# Pairing a minibinder with alpha-ketoglutarate decarboxylase

An arginine sits on a beta strand of alpha-ketoglutarate decarboxylase from Pseudomonadota, at the heart of the site studied here. Our 76-residue minibinder lays its first strand alongside that one, while its first helix reaches the arginine's side chain.

The target sequence: MKLTSWIRQGVKRVVMCSGKVYYDLLEQRRKNDQKDVAIVRIEQLYPFPHQAMQEVLKQYAHVHDFVWCQEEPLNQGAWYCSQHHFREVIPFGSALRYAGRPASASPAVGYMSVHQKQQQDLVNDALNVD

The starting binder: GHHHTFIMVVDPADPGNPQVDRLLEVIRQAARRARNLGDSPAGRRRFRRIIDEAAREVGMSLAEAREVARRRLVLS

In silico complex, binder last:
Amino acid sequence: MKLTSWIRQGVKRVVMCSGKVYYDLLEQRRKNDQKDVAIVRIEQLYPFPHQAMQEVLKQYAHVHDFVWCQEEPLNQGAWYCSQHHFREVIPFGSALRYAGRPASASPAVGYMSVHQKQQQDLVNDALNVD
Amino acid sequence: GHHHTFIMVVDPADPGNPQVDRLLEVIRQAARRARNLGDSPAGRRRFRRIIDEAAREVGMSLAEAREVARRRLVLS
């Protein structure tokens, strides 16, 4: 209990996400031995779980750096339709940033190597507090 | 009837415990199947049963599993 409380105080960023990108974030954070980013996985965005998110974020009231992370291109994921909900629940004056694929006419790229690089880039972008 | 949503919070102190990872995944899958685990007494009892069964499945004590779930999962 006391140790967990101290580590929570060391968190500098909260990364919010939905879906399986959670596992990529978790895996990479563990590989980095990184302790300054908390990951919040929101299972269902519709209706947006305003009260549950407020309850979770009370533990991070000192954090003012928030990232929404998605695998989908900018225009095809939850960023457009849920961004205002994220702003309603994060602490006043916080920065809110997007980490994900750029806007695209297609949800998938045609080459596995490009897909894998984009995935690694967005995960690194979400986790890199510097 | 609405599906409830829960939020999984990964505490930065989590050093990658495979038993905890398995526990959380078992609970998540069971909760998705169960539906209507909402804010009623019956719903909360169903969620606790899900946690307890998951603990048995992965070989974790009930007390530890309940504490993990309390820290890591929020029902909405």

All structures and effects on binding here are computed, not measured. Each mutant is built on the best design so far, the working design, and compared with it.

## 1. R28K

Is the R28K mutant a stronger binder? No, it is predicted to be far weaker. In the binder's first helix, R28 rests against target R41 and E43, forming a salt bridge with the latter. Lysine keeps the charge but holds no lasting contact, and the helix also loses its links to target Y23 and R30. Arginine's longer reach and flat tip may help seat the helix.

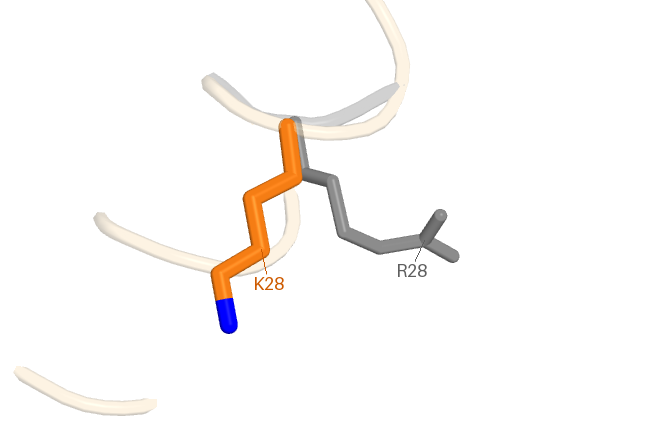
R28K, with the old binder overlaid on the new pose: old side chain gray, new orange, and no target residue (blue in other close-ups) near enough to draw. Only one of the repeated predictions is pictured each time, with dashes for its possible hydrogen bonds; the text goes by what most predictions agree on, which may be fewer bonds.

## 2. H3Y

Does H3Y give the target a stronger partner? No, the prediction is an equivalent one. Binder H3, in the opening loop, only grazes target Q44, and tyrosine finds nothing to settle against. H3 stays.

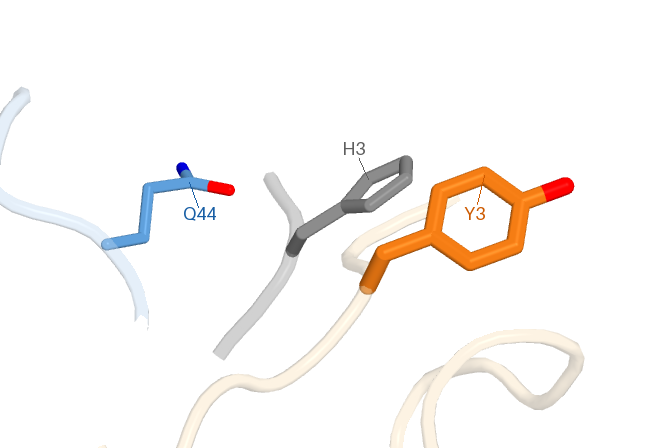
H3Y beside target Q44.

## 3. D11A

What should we expect of D11A? Binding is predicted to be impaired. Binder D11, just past the first strand, brushes target R8 and R29, while alanine makes a backbone hydrogen bond to R29. These contacts don't explain the loss, though removing a negative charge near two arginines may matter.

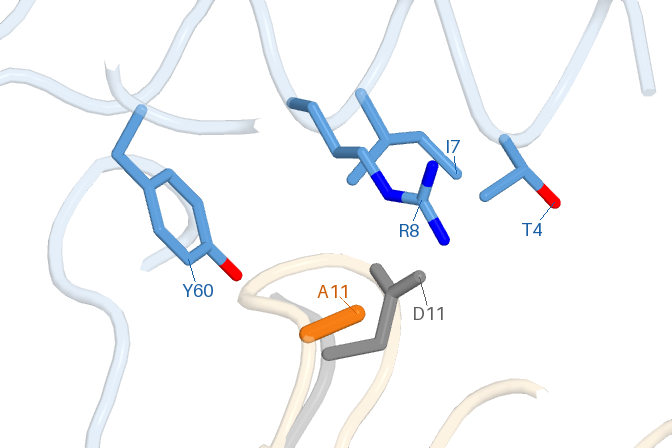
D11A with target T4, I7, R8 and Y60.

## 4. P12I+D21S+V74E

Is P12I+D21S+V74E an improvement? No, it is a large predicted regression. Binder P12 normally nestles against target V11, K35 and A38, binder D21 pairs with target R30, and binder V74 covers target A52 and V56. The mutant cannot be placed reliably. A charge on that nonpolar patch is one suspect, but the three effects can't be separated.

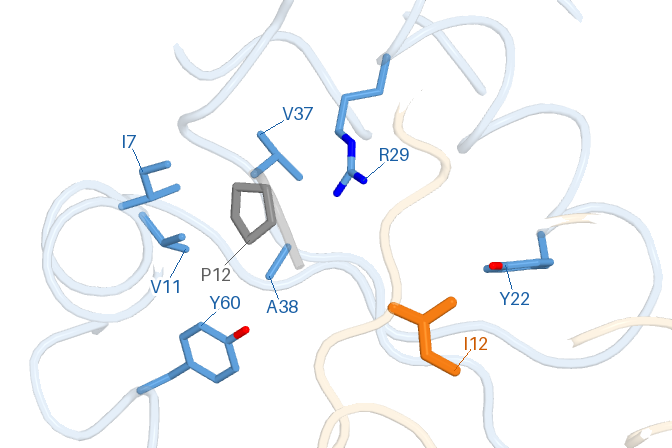
P12I overlaid on the earlier design's pose, near target V11, V37 and A38.

## 5. F6Y+E25K+R72L

How does F6Y+E25K+R72L rate? Very harmful, by prediction. Binder position 6 loses its backbone hydrogen bond to target E43, position 25 loses its hydrogen bond to target Y23, and position 72 gives up a glancing contact with target Y22. Loosening strand and helix together could account for the drop.

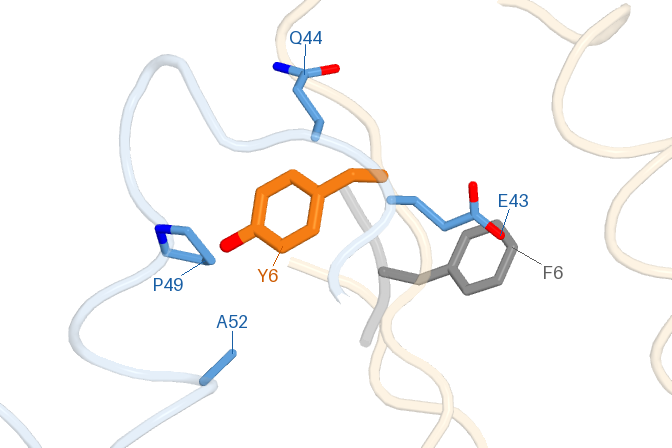
F6Y near target E43 and Q44, with the old binder overlaid on the new pose.

## 6. A13I

Would A13I mature affinity? No, computed affinity stays flat. Binder A13 has no stable contact, whereas isoleucine reaches from the loop to target I7 and K35. Touching more of the target is not automatically a gain, and alanine stays.

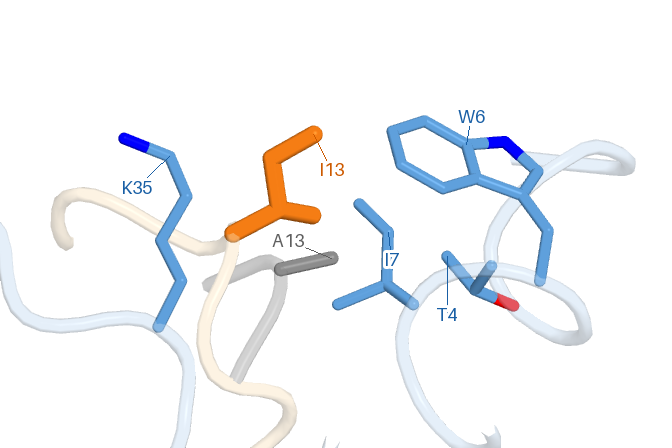
A13I with target T4, W6, I7 and K35.

## 7. D39R

Is the D39R mutant a stronger binder? Yes, it is predicted to be far stronger. Binder D39 sits in a loop with no lasting partner. Arginine lies against target Q51 and forms a salt bridge with target E55, so a long, positive side chain seems to suit this helix. Elsewhere, binder D11 gains a hydrogen bond to target Y60, while binder R32 loses its salt bridge to target E43. D39R joins the working design.

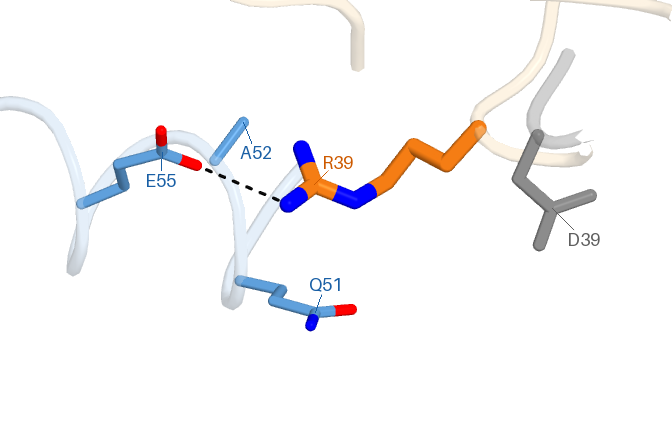
D39R with target Q51, A52 and E55.

## 8. V10D

Does V10D give the target a stronger partner? Yes, a stronger one is predicted. On the binder's first strand, V10 touches target Y22 and uses its backbone to bond with target R29 and I39. Aspartate keeps all of that, adding a hydrogen bond to Y22 and a salt bridge with R29. It apparently satisfies polar groups that valine cannot, and V10D is carried forward.

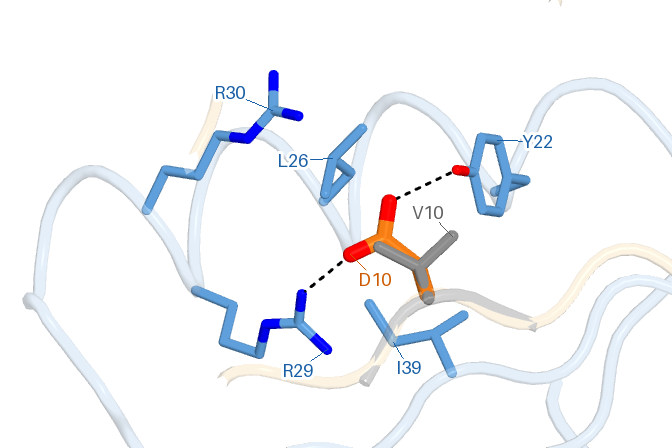
V10D among target Y22, L26, R29, R30 and I39.

## 9. M8L+D10N+D11N

What should we expect of M8L+D10N+D11N? Predicted binding is comparable. Binder L8 preserves the backbone pairing with target R41. The asparagines give up salt bridges to target R29 and R8, but binder N10 hydrogen-bonds to target Y22 and R29, and binder N11 to target Q59 and Y60. Neutral polar groups may stand in for charges here, although the leucine could mask a cost. The working design is unchanged.

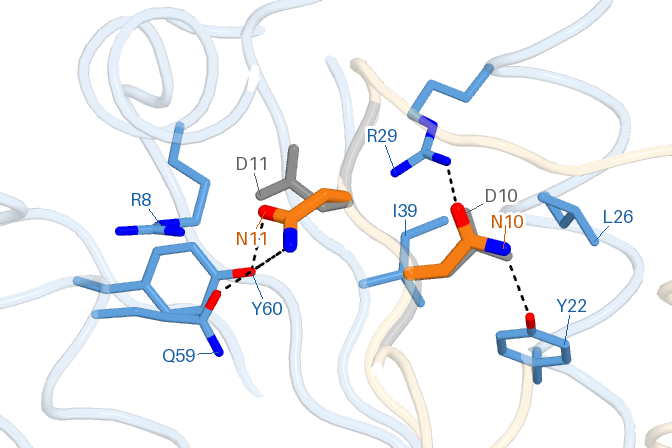
D10N+D11N with target R8, Y22, R29, Q59 and Y60.

## 10. D11M

Is D11M an improvement? No, the computed result is a large regression. In the working design, binder D11 now has a salt bridge with target R8 and a hydrogen bond to target Y60. Methionine loses both, instead touching target T4 and bonding through its backbone to target R29. Together with D11A, this suggests the position needs a polar side chain.

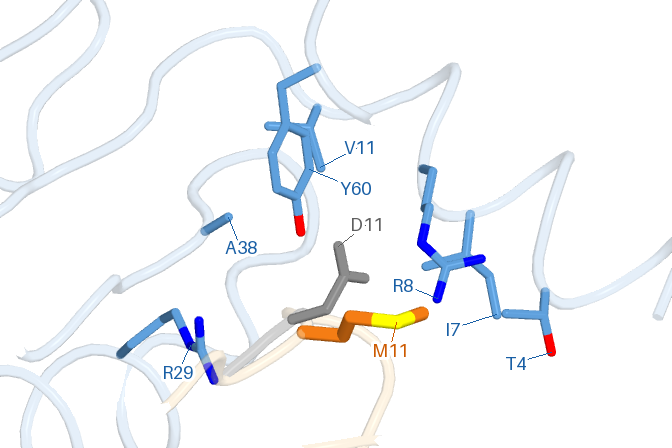
D11M with target T4, R8, R29 and Y60.

## 11. I7L

How does I7L rate? Most likely neutral, according to the prediction. Binder I7 fills a hydrophobic patch formed by target I42, P49, A52, M53 and V56. Leucine reaches all but V56, and neighbouring binder F6 loses its backbone bond to target E43. The patch seems to tolerate either shape, and isoleucine stays.

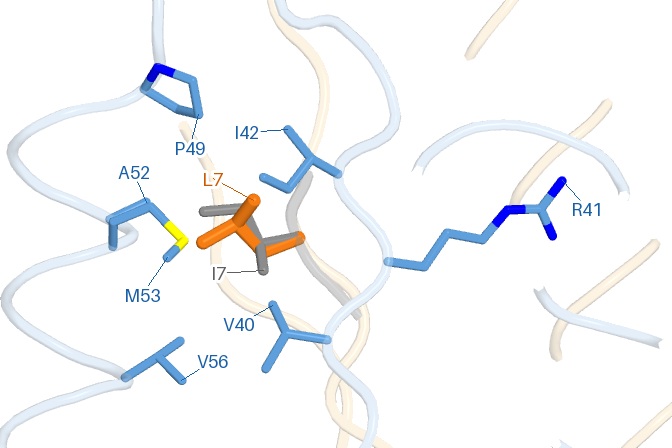
I7L against target I42, P49, A52, M53 and V56.

## 12. V9L

Would V9L mature affinity? No, modelled affinity is about the same. Valine and leucine both reach from the binder's strand to target V56 and Y60. The extra carbon seems to add little to a surface already covered, so V9 is kept.

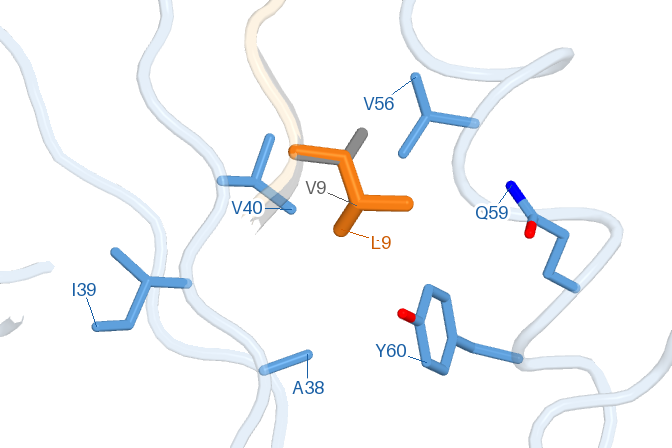
V9L near target V56, Q59 and Y60.

## 13. D10W

Is the D10W mutant a stronger binder? No, it is expected to be weaker. Tryptophan keeps the backbone bonds and spreads across target Y22, L26, I39 and R41. However, it gives up the salt bridge to target R29 and the hydrogen bond to Y22, and binder M8 loses touch with that tyrosine. Bulk appears a poor trade for well-matched polar contacts.

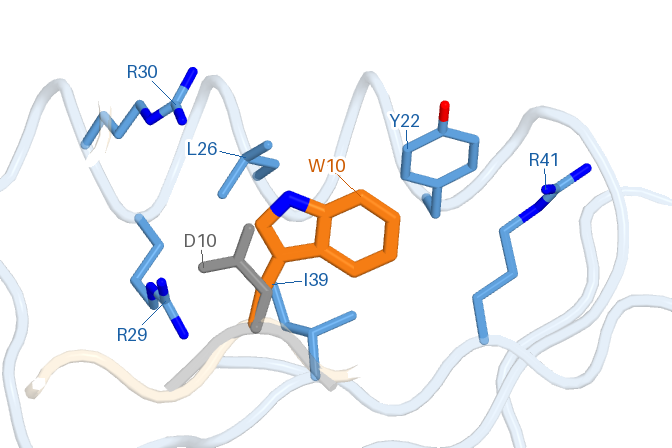
D10W among target Y22, L26, R29, I39 and R41.

## 14. H3Y+D11A+R28F

Does H3Y+D11A+R28F give the target a stronger partner? No, a far weaker one is predicted. Binder Y3 gains contact with target P47, but binder A11 loses target R8 and Y60. Binder F28 still lies against target R41 and E43, without arginine's salt bridge to E43 or hydrogen bond to target Y23. The bridge from binder R39 to target E55 also goes. Earlier single mutants point to positions 11 and 28, though their shares are unknown.

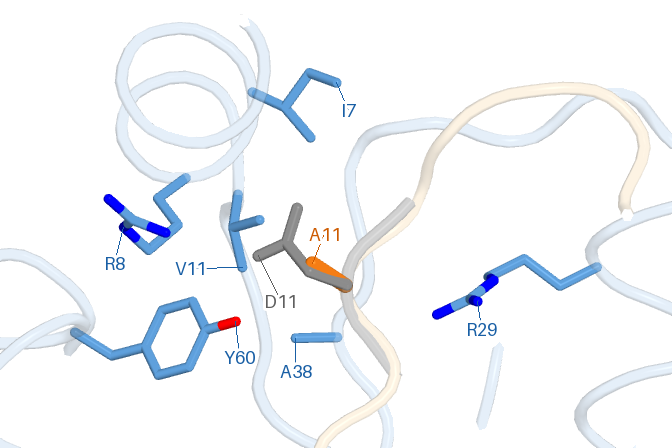
D11A with target R8, R29 and Y60.

## 15. F6R

What should we expect of F6R? Predicted binding is severely impaired. Binder F6 begins the first strand, pairing its backbone with target E43, and with arginine there no dependable binding arrangement emerges. A backbone contact doesn't explain such sensitivity to the side chain, but the ring may help hold the strand in shape.

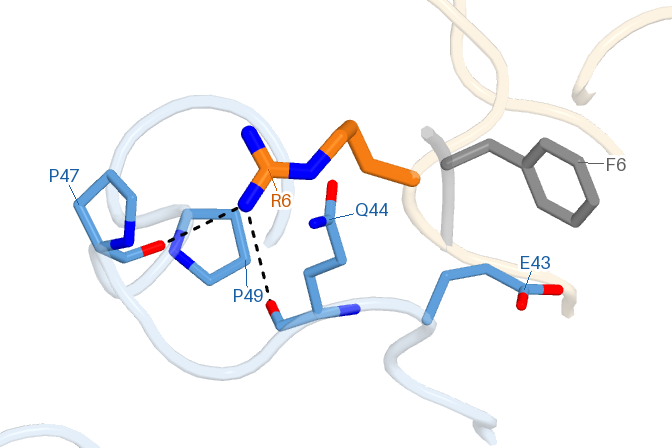
F6R near target E43, Q44, P47 and P49.

## 16. R71F

Is R71F an improvement? No, modelled binding is neither better nor worse. R71, in the binder's third helix, has no regular partner on the target. Phenylalanine finds target L3, but this contact seems too peripheral to matter, and the mutation is left behind.

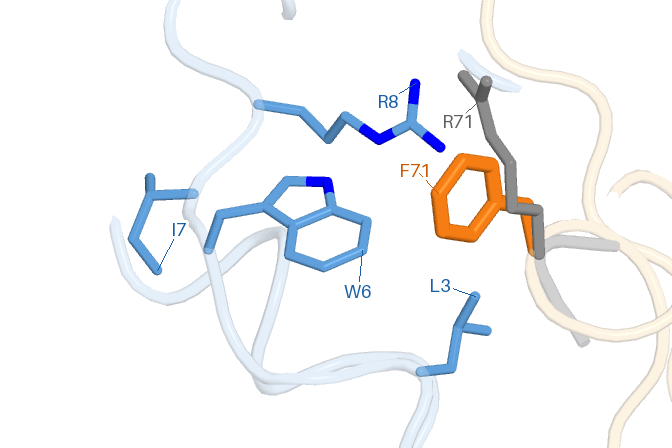
R71F with target L3, W6, I7 and R8.

## 17. I7L+R28K+R39K

How does I7L+R28K+R39K rate? Harmful, by prediction. Binder L7 covers the same patch as isoleucine. Binder K28 keeps the salt bridge with target E43 this time, but no longer bonds to target Y23 or rests on target R41. Binder K39 loses target Q51 and only skims target E55. Since I7L alone is neutral, the shorter lysines are the likelier cause.

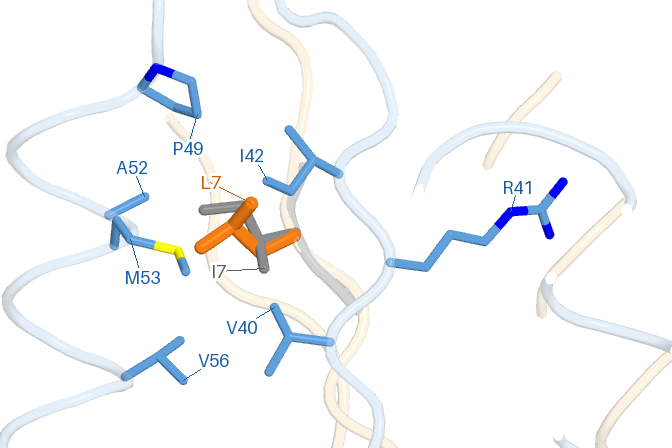
I7L beside target I42, P49, A52, M53 and V56.

## 18. H3K+I7E+M8W

Would H3K+I7E+M8W mature affinity? No, it sharply erodes predicted affinity. Binder K3, like the histidine, hardly meets target Q44. Binder E7 bonds to the backbone of target E43 but brings a charge into the hydrophobic patch. Binder W8 contacts target Y22, R41 and E43, yet the strand's backbone pairing is lost at positions 6 and 8. Buried charge and added bulk may together pry the strands apart.

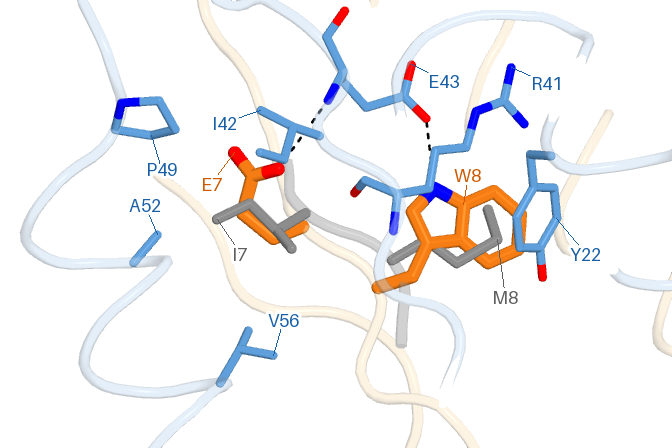
I7E+M8W with target Y22, R41, I42, E43, P49 and A52.

## 19. M8I+G16P+S76Q

Is the M8I+G16P+S76Q mutant a stronger binder? Yes, it is predicted to be stronger. Binder I8 keeps its backbone bond and shifts its packing from target Y22 to R41. Binder P16 settles on target R30, which glycine only brushed. At the binder's end, Q76 retains serine's contact with target P49 and adds hydrogen bonds to the backbone of target Q51 and A52. Binder D10 loses its hydrogen bond to target Y22.

Isoleucine favors strands, proline stiffens loops and glutamine reaches farther than serine, so any of them could contribute. All three are kept.

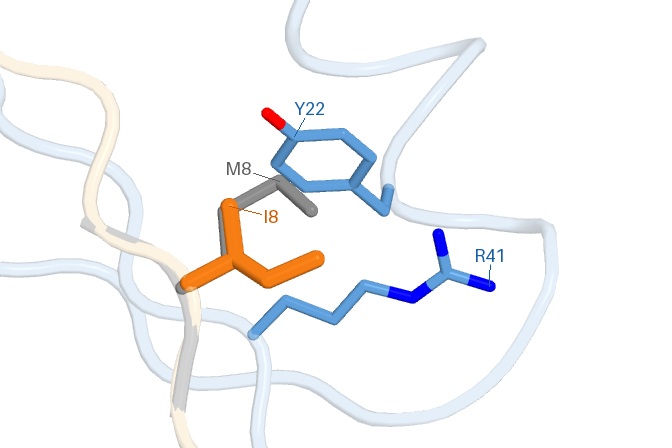
M8I with target Y22 and R41.

## What this target wants

The best design overall carries M8I+V10D+G16P+D39R+S76Q and is predicted to bind far better than the start, with a confidently modelled interface.

Its sequence: GHHHTFIIVDDPADPPNPQVDRLLEVIRQAARRARNLGRSPAGRRRFRRIIDEAAREVGMSLAEAREVARRRLVLQ

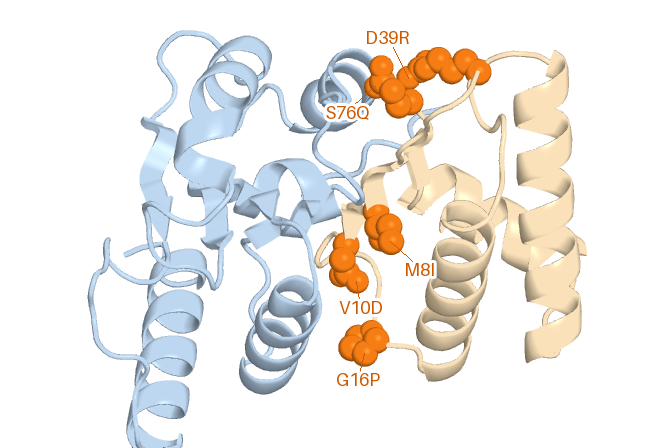
The final complex, with the target pale blue, the binder pale orange and side chains that differ from the start as orange spheres.

The predictions favor a binder strand whose positions 6, 8 and 10 pair with the backbone of target E43, R41 and I39. Between them, binder positions 7 and 9 suit aliphatic side chains that cover the hydrophobic surface around target A52, M53, V56 and Y60. Leucine is tolerated at either.

Next, the preference turns polar. Aspartate is favored at binder positions 10 and 11, near target R29, R8 and Y60, with asparagines comparable in the one combination tried. Arginine is favored at binder positions 28 and 39, facing target E43 and E55. Binder I8, P16 and Q76 are supported only as a group.

The predictions argue against nonpolar replacements for those two aspartates, lysine in place of those arginines (most clearly at 28), and arginine in place of binder F6. Mutants that put glutamate on the hydrophobic surface, from binder position 7 or 74, also fare badly, though both carry other mutations. Extra hydrophobic contacts at the rim, from binder position 13 or 71, bring no predicted gain.